# Shaping a minibinder for a Nitrosomonas communis AAA domain-containing protein

Target sequence: MKRLILVVGRSGQGKSYLARFLSFGHSFAALSVDEVYLDFVRTHCPMLYFDALNLYISPHYHAILKNRDHSMTHLGRDFVHEWLRYLATKILGLISLHDNVVVEGCLLDHCANEFQSAMASFGQVFVVSVVKQRYFLNDHELSMESVATLGLGMQEGV

Starting minibinder: MEFDPDASIEELKEAYQELADYIEENYDSMSEEEQEDALETLHDISLTIQGKYFIEDIKDILGLN

Backbone model:
Amino acid sequence: MKRLILVVGRSGQGKSYLARFLSFGHSFAALSVDEVYLDFVRTHCPMLYFDALNLYISPHYHAILKNRDHSMTHLGRDFVHEWLRYLATKILGLISLHDNVVVEGCLLDHCANEFQSAMASFGQVFVVSVVKQRYFLNDHELSMESVATLGLGMQEGV
Amino acid sequence: MEFDPDASIEELKEAYQELADYIEENYDSMSEEEQEDALETLHDISLTIQGKYFIEDIKDILGLN
Repeated sequence: MKRLILVVGRSGQGKSYLARFLSFGHSFAALSVDEVYLDFVRTHCPMLYFDALNLYISPHYHAILKNRDHSMTHLGRDFVHEWLRYLATKILGLISLHDNVVVEGCLLDHCANEFQSAMASFGQVFVVSVVKQRYFLNDHELSMESVATLGLGMQEGV
Repeated sequence: MEFDPDASIEELKEAYQELADYIEENYDSMSEEEQEDALETLHDISLTIQGKYFIEDIKDILGLN
């Protein structure tokens, strides 16, 4: 049975730390939305690569976005559609290859329920929110070990 | 600052542009808290638009449309 854990929350809250714990400690295949974005820009629009690196370390990124319009009309293509199709393809590809997948990203906080619903036929999908290094399934706080056991039927865990 | 996350993508793009123009014209007259809130709201509108496109792409790839 496939397990998909979506790790959502604002930047800097500890999403990547949880994803690494699941990957290294529990053999989850892990994907970071931010890393996929950098890979997309590097390979498909390299002149924006330094701007993309600054996205995650500079408060000036919003001013750059305002002046550049992320739609492809600014670049002669629909950049936003191409990027999100690339992301969707990478996530679905990872899910097709692995039984245990963790995907983390701020973007997912804005569509997690819809994504969970769309993916329901593929296995169990859990949305874990991260706030200041604390982890929540719905309103219930979990340890990292409890996150790793989601979907294993596991209050009986021996 | 608030916006309707359930608005159409076209309405969200309009809201994004209106807030972006407001920030450009008024940024230096805003308090530090107002600046931070406005930029955070702008980012949230962008991520909401991107989330809707992402779900469309997921459904299209999966044949759920």

The target is an AAA domain-containing protein from Nitrosomonas communis, possibly just one domain of it. The site is mostly helical, with a hydrophobic surface around target L84, A88, L107 and F115 and polar residues such as R10, K66, R85 and H110. The 65-residue binder meets it mainly through the second of its two helices.

All structures and binding outcomes here come from computation, and none has been measured. Each trial changes binder residues in the incumbent, the best design so far, and the changes are kept only if the modelled interaction gets stronger.

## Helix 2 and the hydrophobic surface

Trial 1. What does D57G/I58A/K59A do, late in helix 2?

Result: The modelled interaction stays about the same. Binder D57 gives up its hydrogen bond to the target's R85 backbone, and I58 its contacts with target A88, L92 and F115; K59 has no steady partner to lose. The binder shifts and picks up target H74 and L75, which may compensate.

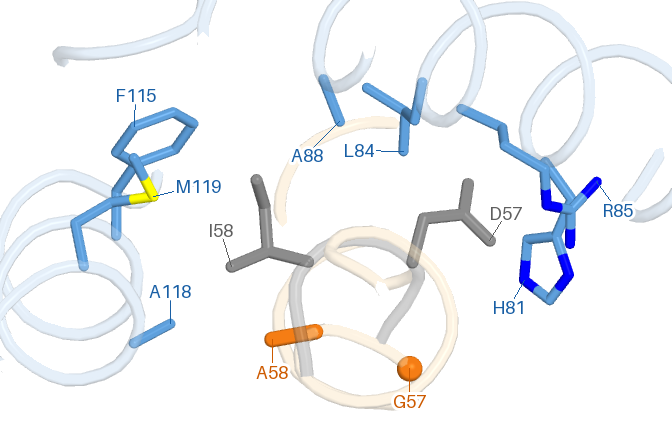
I58A and D57G, with old side chains gray, new ones orange, and target residues including R85, A88 and F115 blue. Dashes in these pictures mark polar contacts in a single prediction; a bond that most other predictions lack is treated as absent in the text.

Trial 2. How does Q50W/G51F fare in the middle of helix 2?

Result: The modelled interaction becomes much weaker, and the binder cannot be placed reliably. In the incumbent, Q50 hydrogen-bonds to target W83 while G51 grazes target L107 and C111. Two large rings probably crowd this close approach.

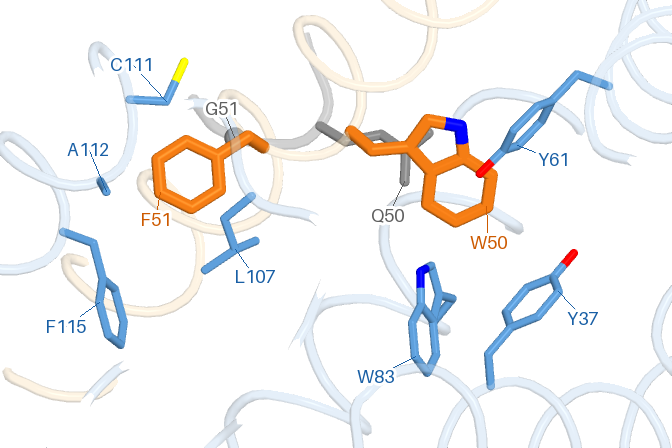
Q50W and G51F beside target W83, L107 and C111.

Trial 3. What follows from F54Y/I55H?

Result: A far weaker modelled interaction, with no dependable binding position. Between them, binder F54 and I55 cover target L87, A88, I91, C111, E114 and F115. Both replacements bring polar groups to a largely greasy surface, where burying them is likely costly.

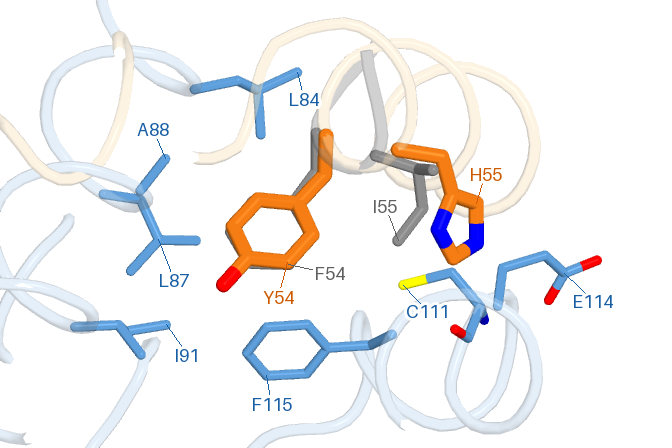
F54Y and I55H overlaid on the incumbent's pose, near target L87, C111 and F115.

Trial 4. What about E24D/L39F/H43Q, spread across both helices?

Result: There is little change in the modelled interaction. Shortening binder E24 loses target K66, position 39 trades target H62 for H60, and position 43 remains without a steady partner. The lost contacts appear to be dispensable.

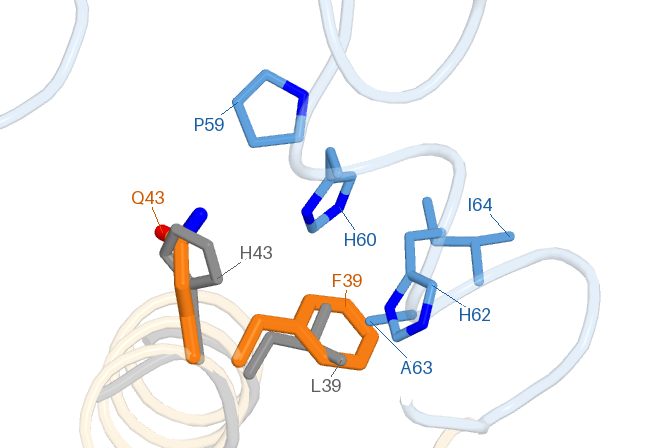
L39F and H43Q near target P59, H60 and H62.

Trial 5. How does the design respond to Y53K/I61M?

Result: The modelled interaction holds roughly level. Binder K53 keeps the tyrosine's contact with target L84 but lets go of V80 and H81. M61, hydrophobic like the isoleucine it replaces, still rests against target R85, A88 and L92.

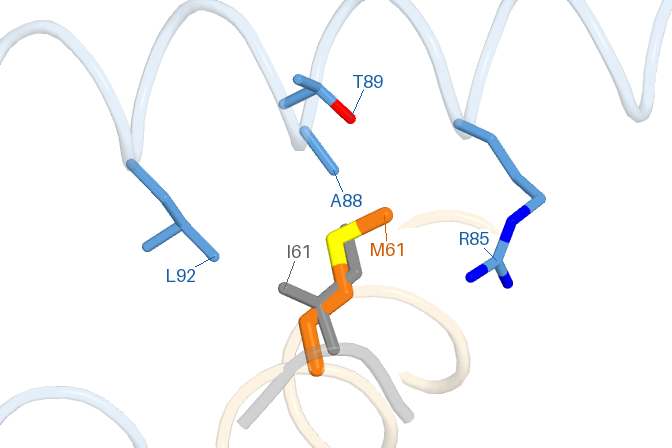
I61M with target R85, A88 and L92.

Trial 6. What happens with F54Y/D57N?

Result: The modelled interaction gets weaker. As the binder shifts, Y54 loses target L87, A88 and I91 and picks up L84, while N57 moves from target R85 to H81. Since D57 seems expendable in trial 1, the new hydroxyl at 54 is the likelier cause.

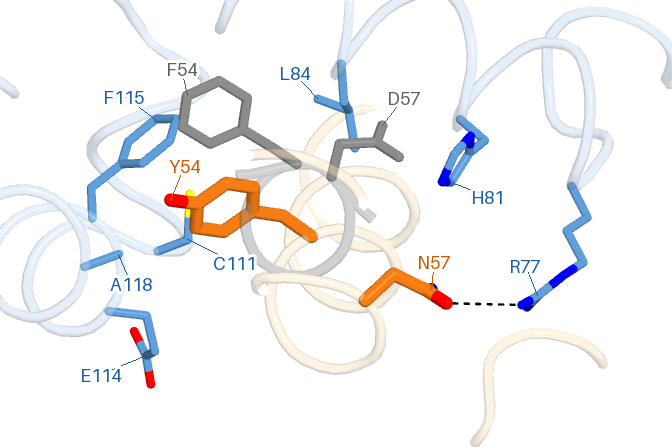
F54Y and D57N among target H81, L84, C111 and F115.

Trial 7. Where does Y16F/D57F/I58F lead?

Result: To a weaker modelled interaction. Binder F58 adds target I91 and M119, F57 exchanges target R85 for H81 and L84, and F16 in helix 1 has no steady contact. The binder moves and its I61 loses target R85 and A88, so accommodating the rings may cost more than they bring.

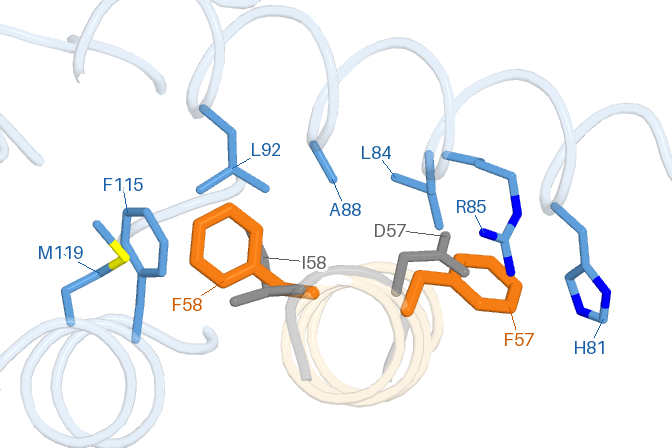
I58F and D57F with target H81, L84, F115 and M119.

Trial 8. What is the effect of A20V/E40K/F54N?

Result: The modelled interaction weakens sharply, leaving no trustworthy pose. Binder A20 only brushes target K66, but E40 forms a salt bridge with target R10, which lysine would tend to repel. N54 replaces a well-packed ring with a small polar amide. Either of those two changes could account for the loss.

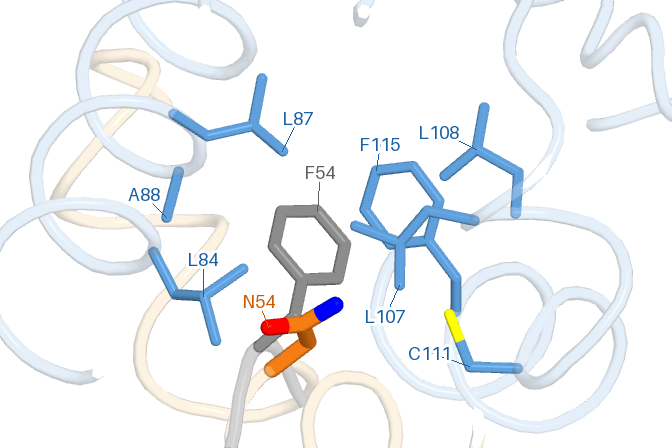
F54N superimposed on the incumbent's pose, with target L84, L87 and F115.

Trial 9. And L39Q/F54E?

Result: The modelled interaction is much weaker, and the binder's placement becomes uncertain. In the incumbent, L39 leans on target H62 and F54 sits among hydrophobic side chains. Burying a charge at 54 is the more plausible problem.

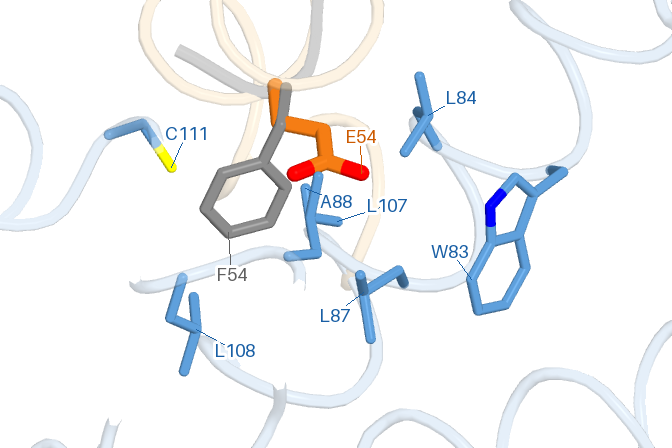
F54E laid onto the incumbent's pose, near target L84, L87 and L107.

## Along helix 2 and the target's loops

Trial 10. What comes of H43W/D44Y/L47W?

Result: The modelled interaction gets much stronger, and this design becomes the incumbent. Binder W43 reaches target L55 and Y56, where histidine has no steady contact. Y44 gives up the salt bridge to target R10, but lies against R10 and C106 and hydrogen-bonds to D109 and H110. Binder W47 keeps target C106 and L107 and extends to V33, Y37 and W83. The pose adjusts, and the rings seem to fill unused space, though their separate shares are unknown.

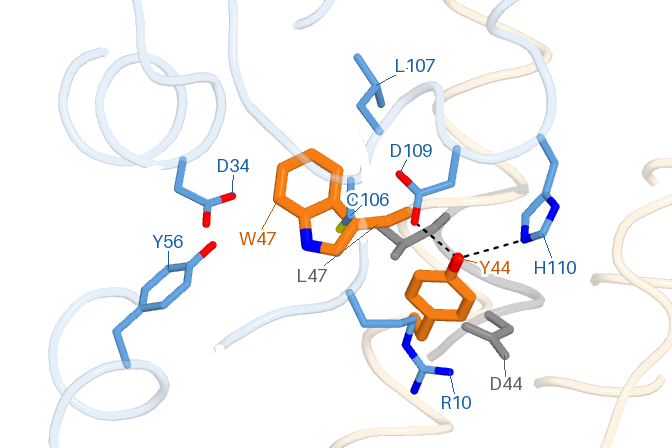
L47W and D44Y with target R10, C106, L107, D109 and H110.

Trial 11. How does E36L/S46N/L64A compare?

Result: Its modelled interaction is far weaker. Binder position 36 loses a glancing contact with target P59, N46 gains one with target M72, and A64 in the tail no longer reaches target A118. These small differences do not explain so large a drop.

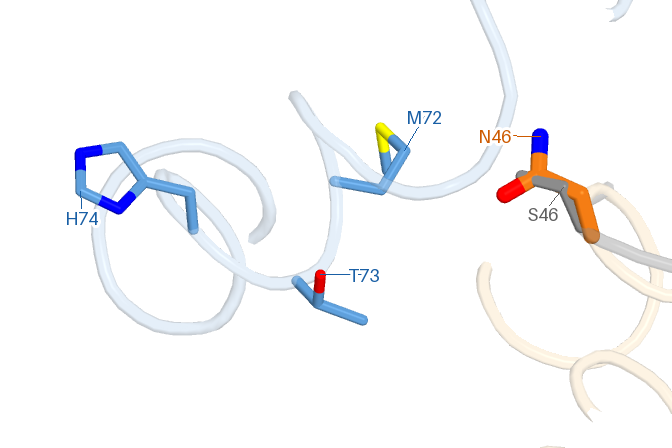
S46N near target M72, T73 and H74.

Trial 12. What does W43H/Y44D/Q50H do?

Result: It greatly weakens the modelled interaction. Binder H50 still hydrogen-bonds to target W83, and D44 regains its salt bridge with target R10. However, the contacts with target L55, Y56 and D109 go, and binder W47 slips off target V33 and C106. This suggests that the neighbouring rings support one another.

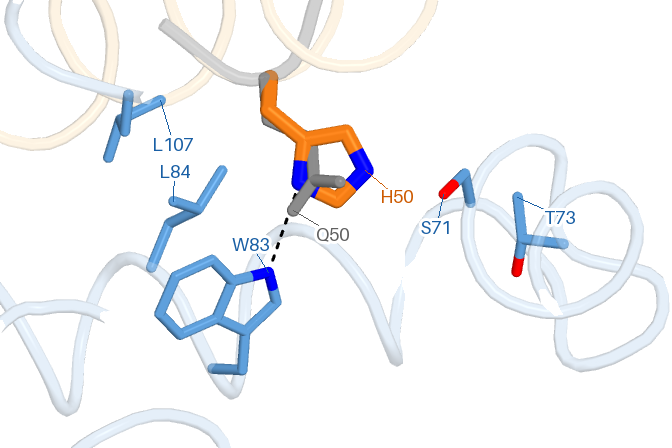
Q50H beside target W83, L84 and L107.

Trial 13. What happens with Y16F/W43E/S46W?

Result: The modelled interaction turns much weaker. Binder F16 lacks the hydroxyl that bonds to the target's H70 backbone, and E43 loses target L55 and Y56. W46 finds target V80, but the binder shifts and its Y44 loses the hydrogen bond to target D109. Several losses probably add up.

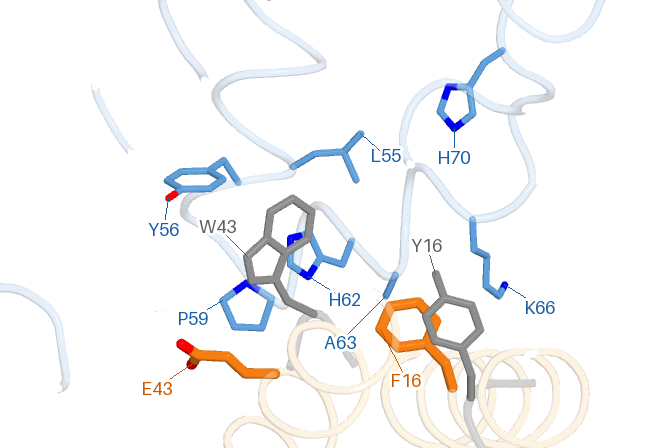
W43E and Y16F with target L55, Y56, K66 and H70.

## The helical face around target W83 and F115

Trial 14. How does Y53L/I58L fare?

Result: The modelled interaction grows stronger, and both changes join the incumbent. Binder L53 keeps target H81 but releases V80, while position 58 moves from target A88 to F115 and M119. Leucine's different branching may suit that hydrophobic pair, although neither change is tested alone. The gain comes despite a lost salt bridge between binder D57 and target R85.

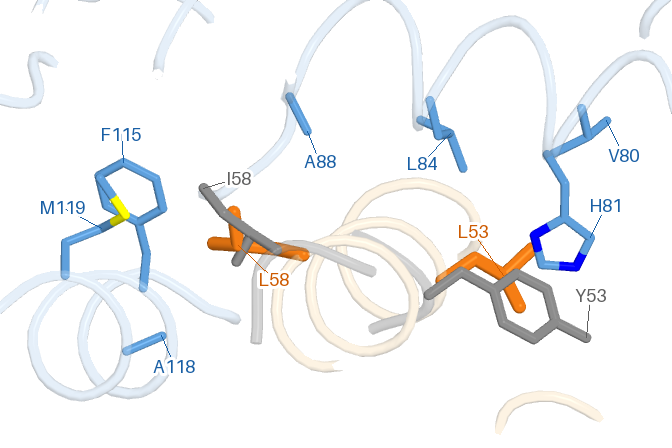
I58L and Y53L among target H81, A88, F115 and M119.

Trial 15. What follows from E24T/L42F/Q50M?

Result: The modelled interaction is essentially unchanged. Binder T24 touches target H62 in place of a salt bridge to K66, and F42 moves from target I57 to Y61 and L65. M50 loses the hydrogen bond to target W83 but spreads over H74, L75, V80, W83 and L84. Added packing may balance the lost polar contacts.

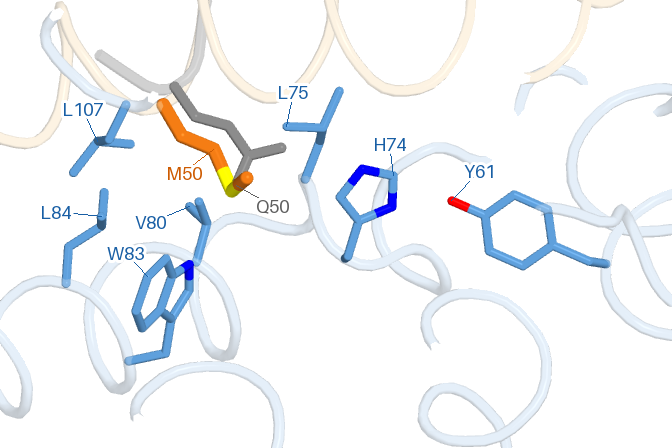
Q50M with target H74, L75, V80, W83 and L84.

Trial 16. What is the effect of E24Q/D57E/L62W?

Result: A weaker modelled interaction. Binder Q24 loses the salt bridge to target K66, while E57 gains one with target R85. W62 keeps target L92 and exchanges F122 for I95 and a hydrogen bond to S121. The binder shifts, perhaps to accommodate the tryptophan, but the contacts reveal no clear cause.

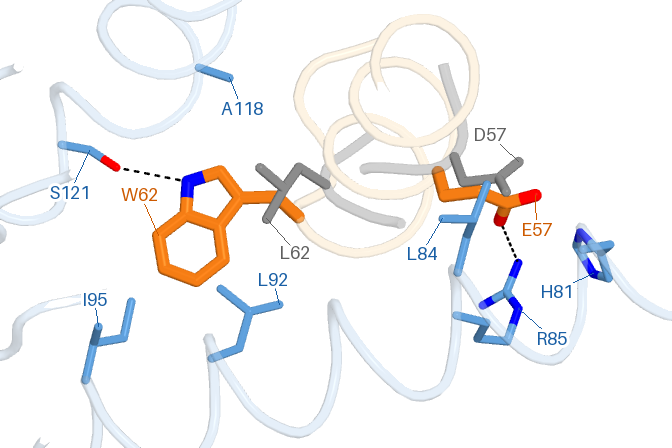
L62W and D57E near target H81, R85, L92, I95 and S121.

Trial 17. What about L39A/Q50N/L64I?

Result: The modelled interaction remains much as it is. Binder A39 loses target I57, but N50 preserves the hydrogen bond to target W83 and adds one to H74. Binder I64 still meets target A118. The similar side chains at 50 and 64 appear to do the same jobs.

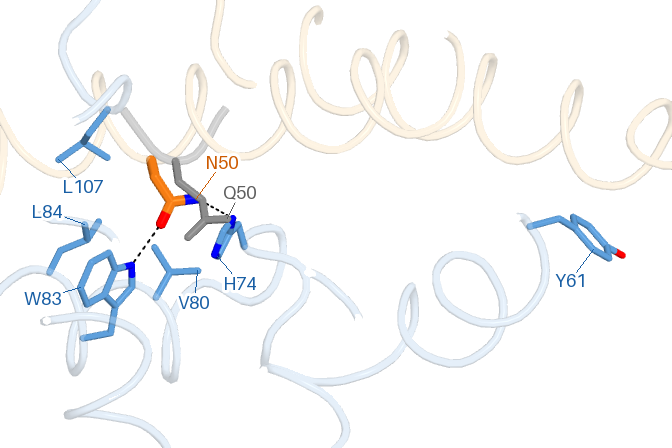
Q50N beside target H74, W83 and L84.

Trial 18. How does the design respond to Y44S/Q50S?

Result: The modelled interaction weakens. Binder S44 loses the tyrosine's hold on target R10, C106, D109 and H110. S50 no longer bonds to target W83 and only skims L84 and L107. Serine can form hydrogen bonds, but seems too short to reach these partners.

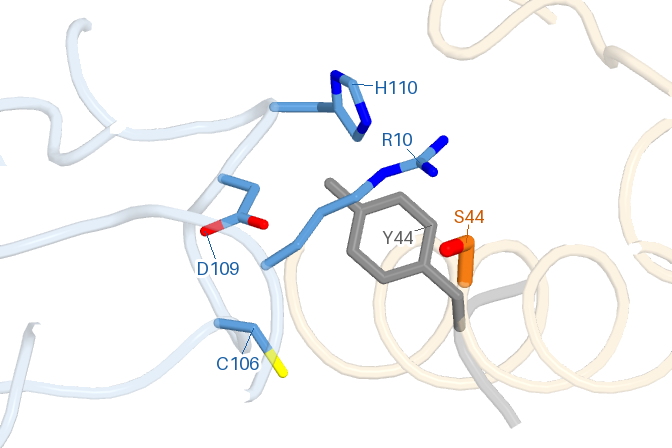
Y44S with target R10, C106, D109 and H110.

Trial 19. What does Q17A/F54W do?

Result: The modelled interaction gets far weaker. Binder A17 in helix 1 loses target K66. W54 keeps the phenylalanine's partners, adds target I91 and hydrogen-bonds to the target's L84 backbone. The contacts alone do not account for the drop, though the larger ring may strain a snug fit.

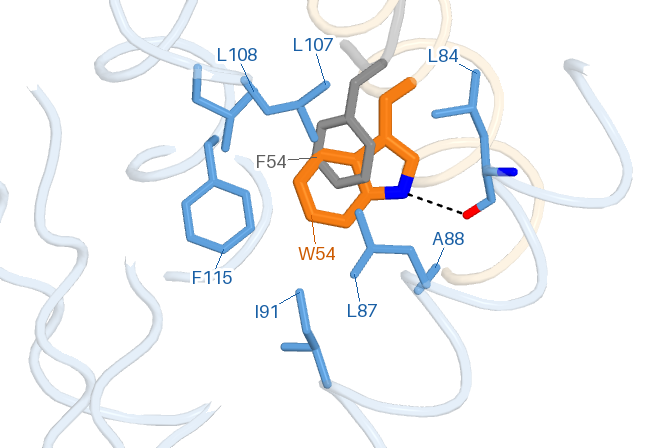
F54W among target L84, L87, I91, L108 and F115.

## The whole interface

The best design overall comes from trial 14. It carries H43W/D44Y/L47W and Y53L/I58L, and its modelled interaction is much stronger than that of the starting design.

Final sequence: MEFDPDASIEELKEAYQELADYIEENYDSMSEEEQEDALETLWYISWTIQGKLFIEDLKDILGLN

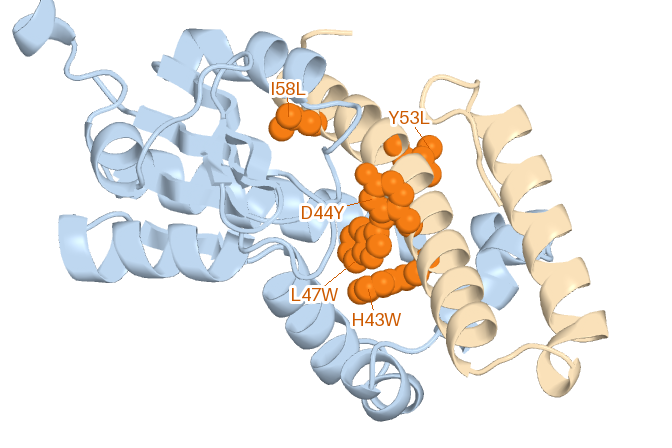
The final complex, with the target pale blue, the binder pale orange, and side chains that differ from the start as orange spheres.

What does this target want from a binder? The predictions favor a helix with large aromatic side chains at 43, 44 and 47. Binder Y44 combines packing with hydrogen bonds to target D109 and H110, and W47 spans target V33, Y37, W83, C106 and L107. W43 has no steady contact in the final model, so its role is less certain, although both variants that remove it are predicted to bind much more weakly.

Further along, the predictions favor phenylalanine at binder 54, against target L84, L87, A88, L107, L108 and F115, supported by aliphatic I55, L58 and L62. Binder position 50 accepts glutamine, asparagine or methionine, all of which reach target W83. Positions 24, 39 and 53 also allow some variety.

The predictions argue against polar, charged or larger residues at 54: every replacement gives a weaker modelled interaction, though always alongside other changes. They also disfavor paired rings at 50 and 51 or at 57 and 58, and paired serines at 44 and 50. Bulk appears to help where the target has room for it, and extra contacts alone do not ensure stronger predicted binding.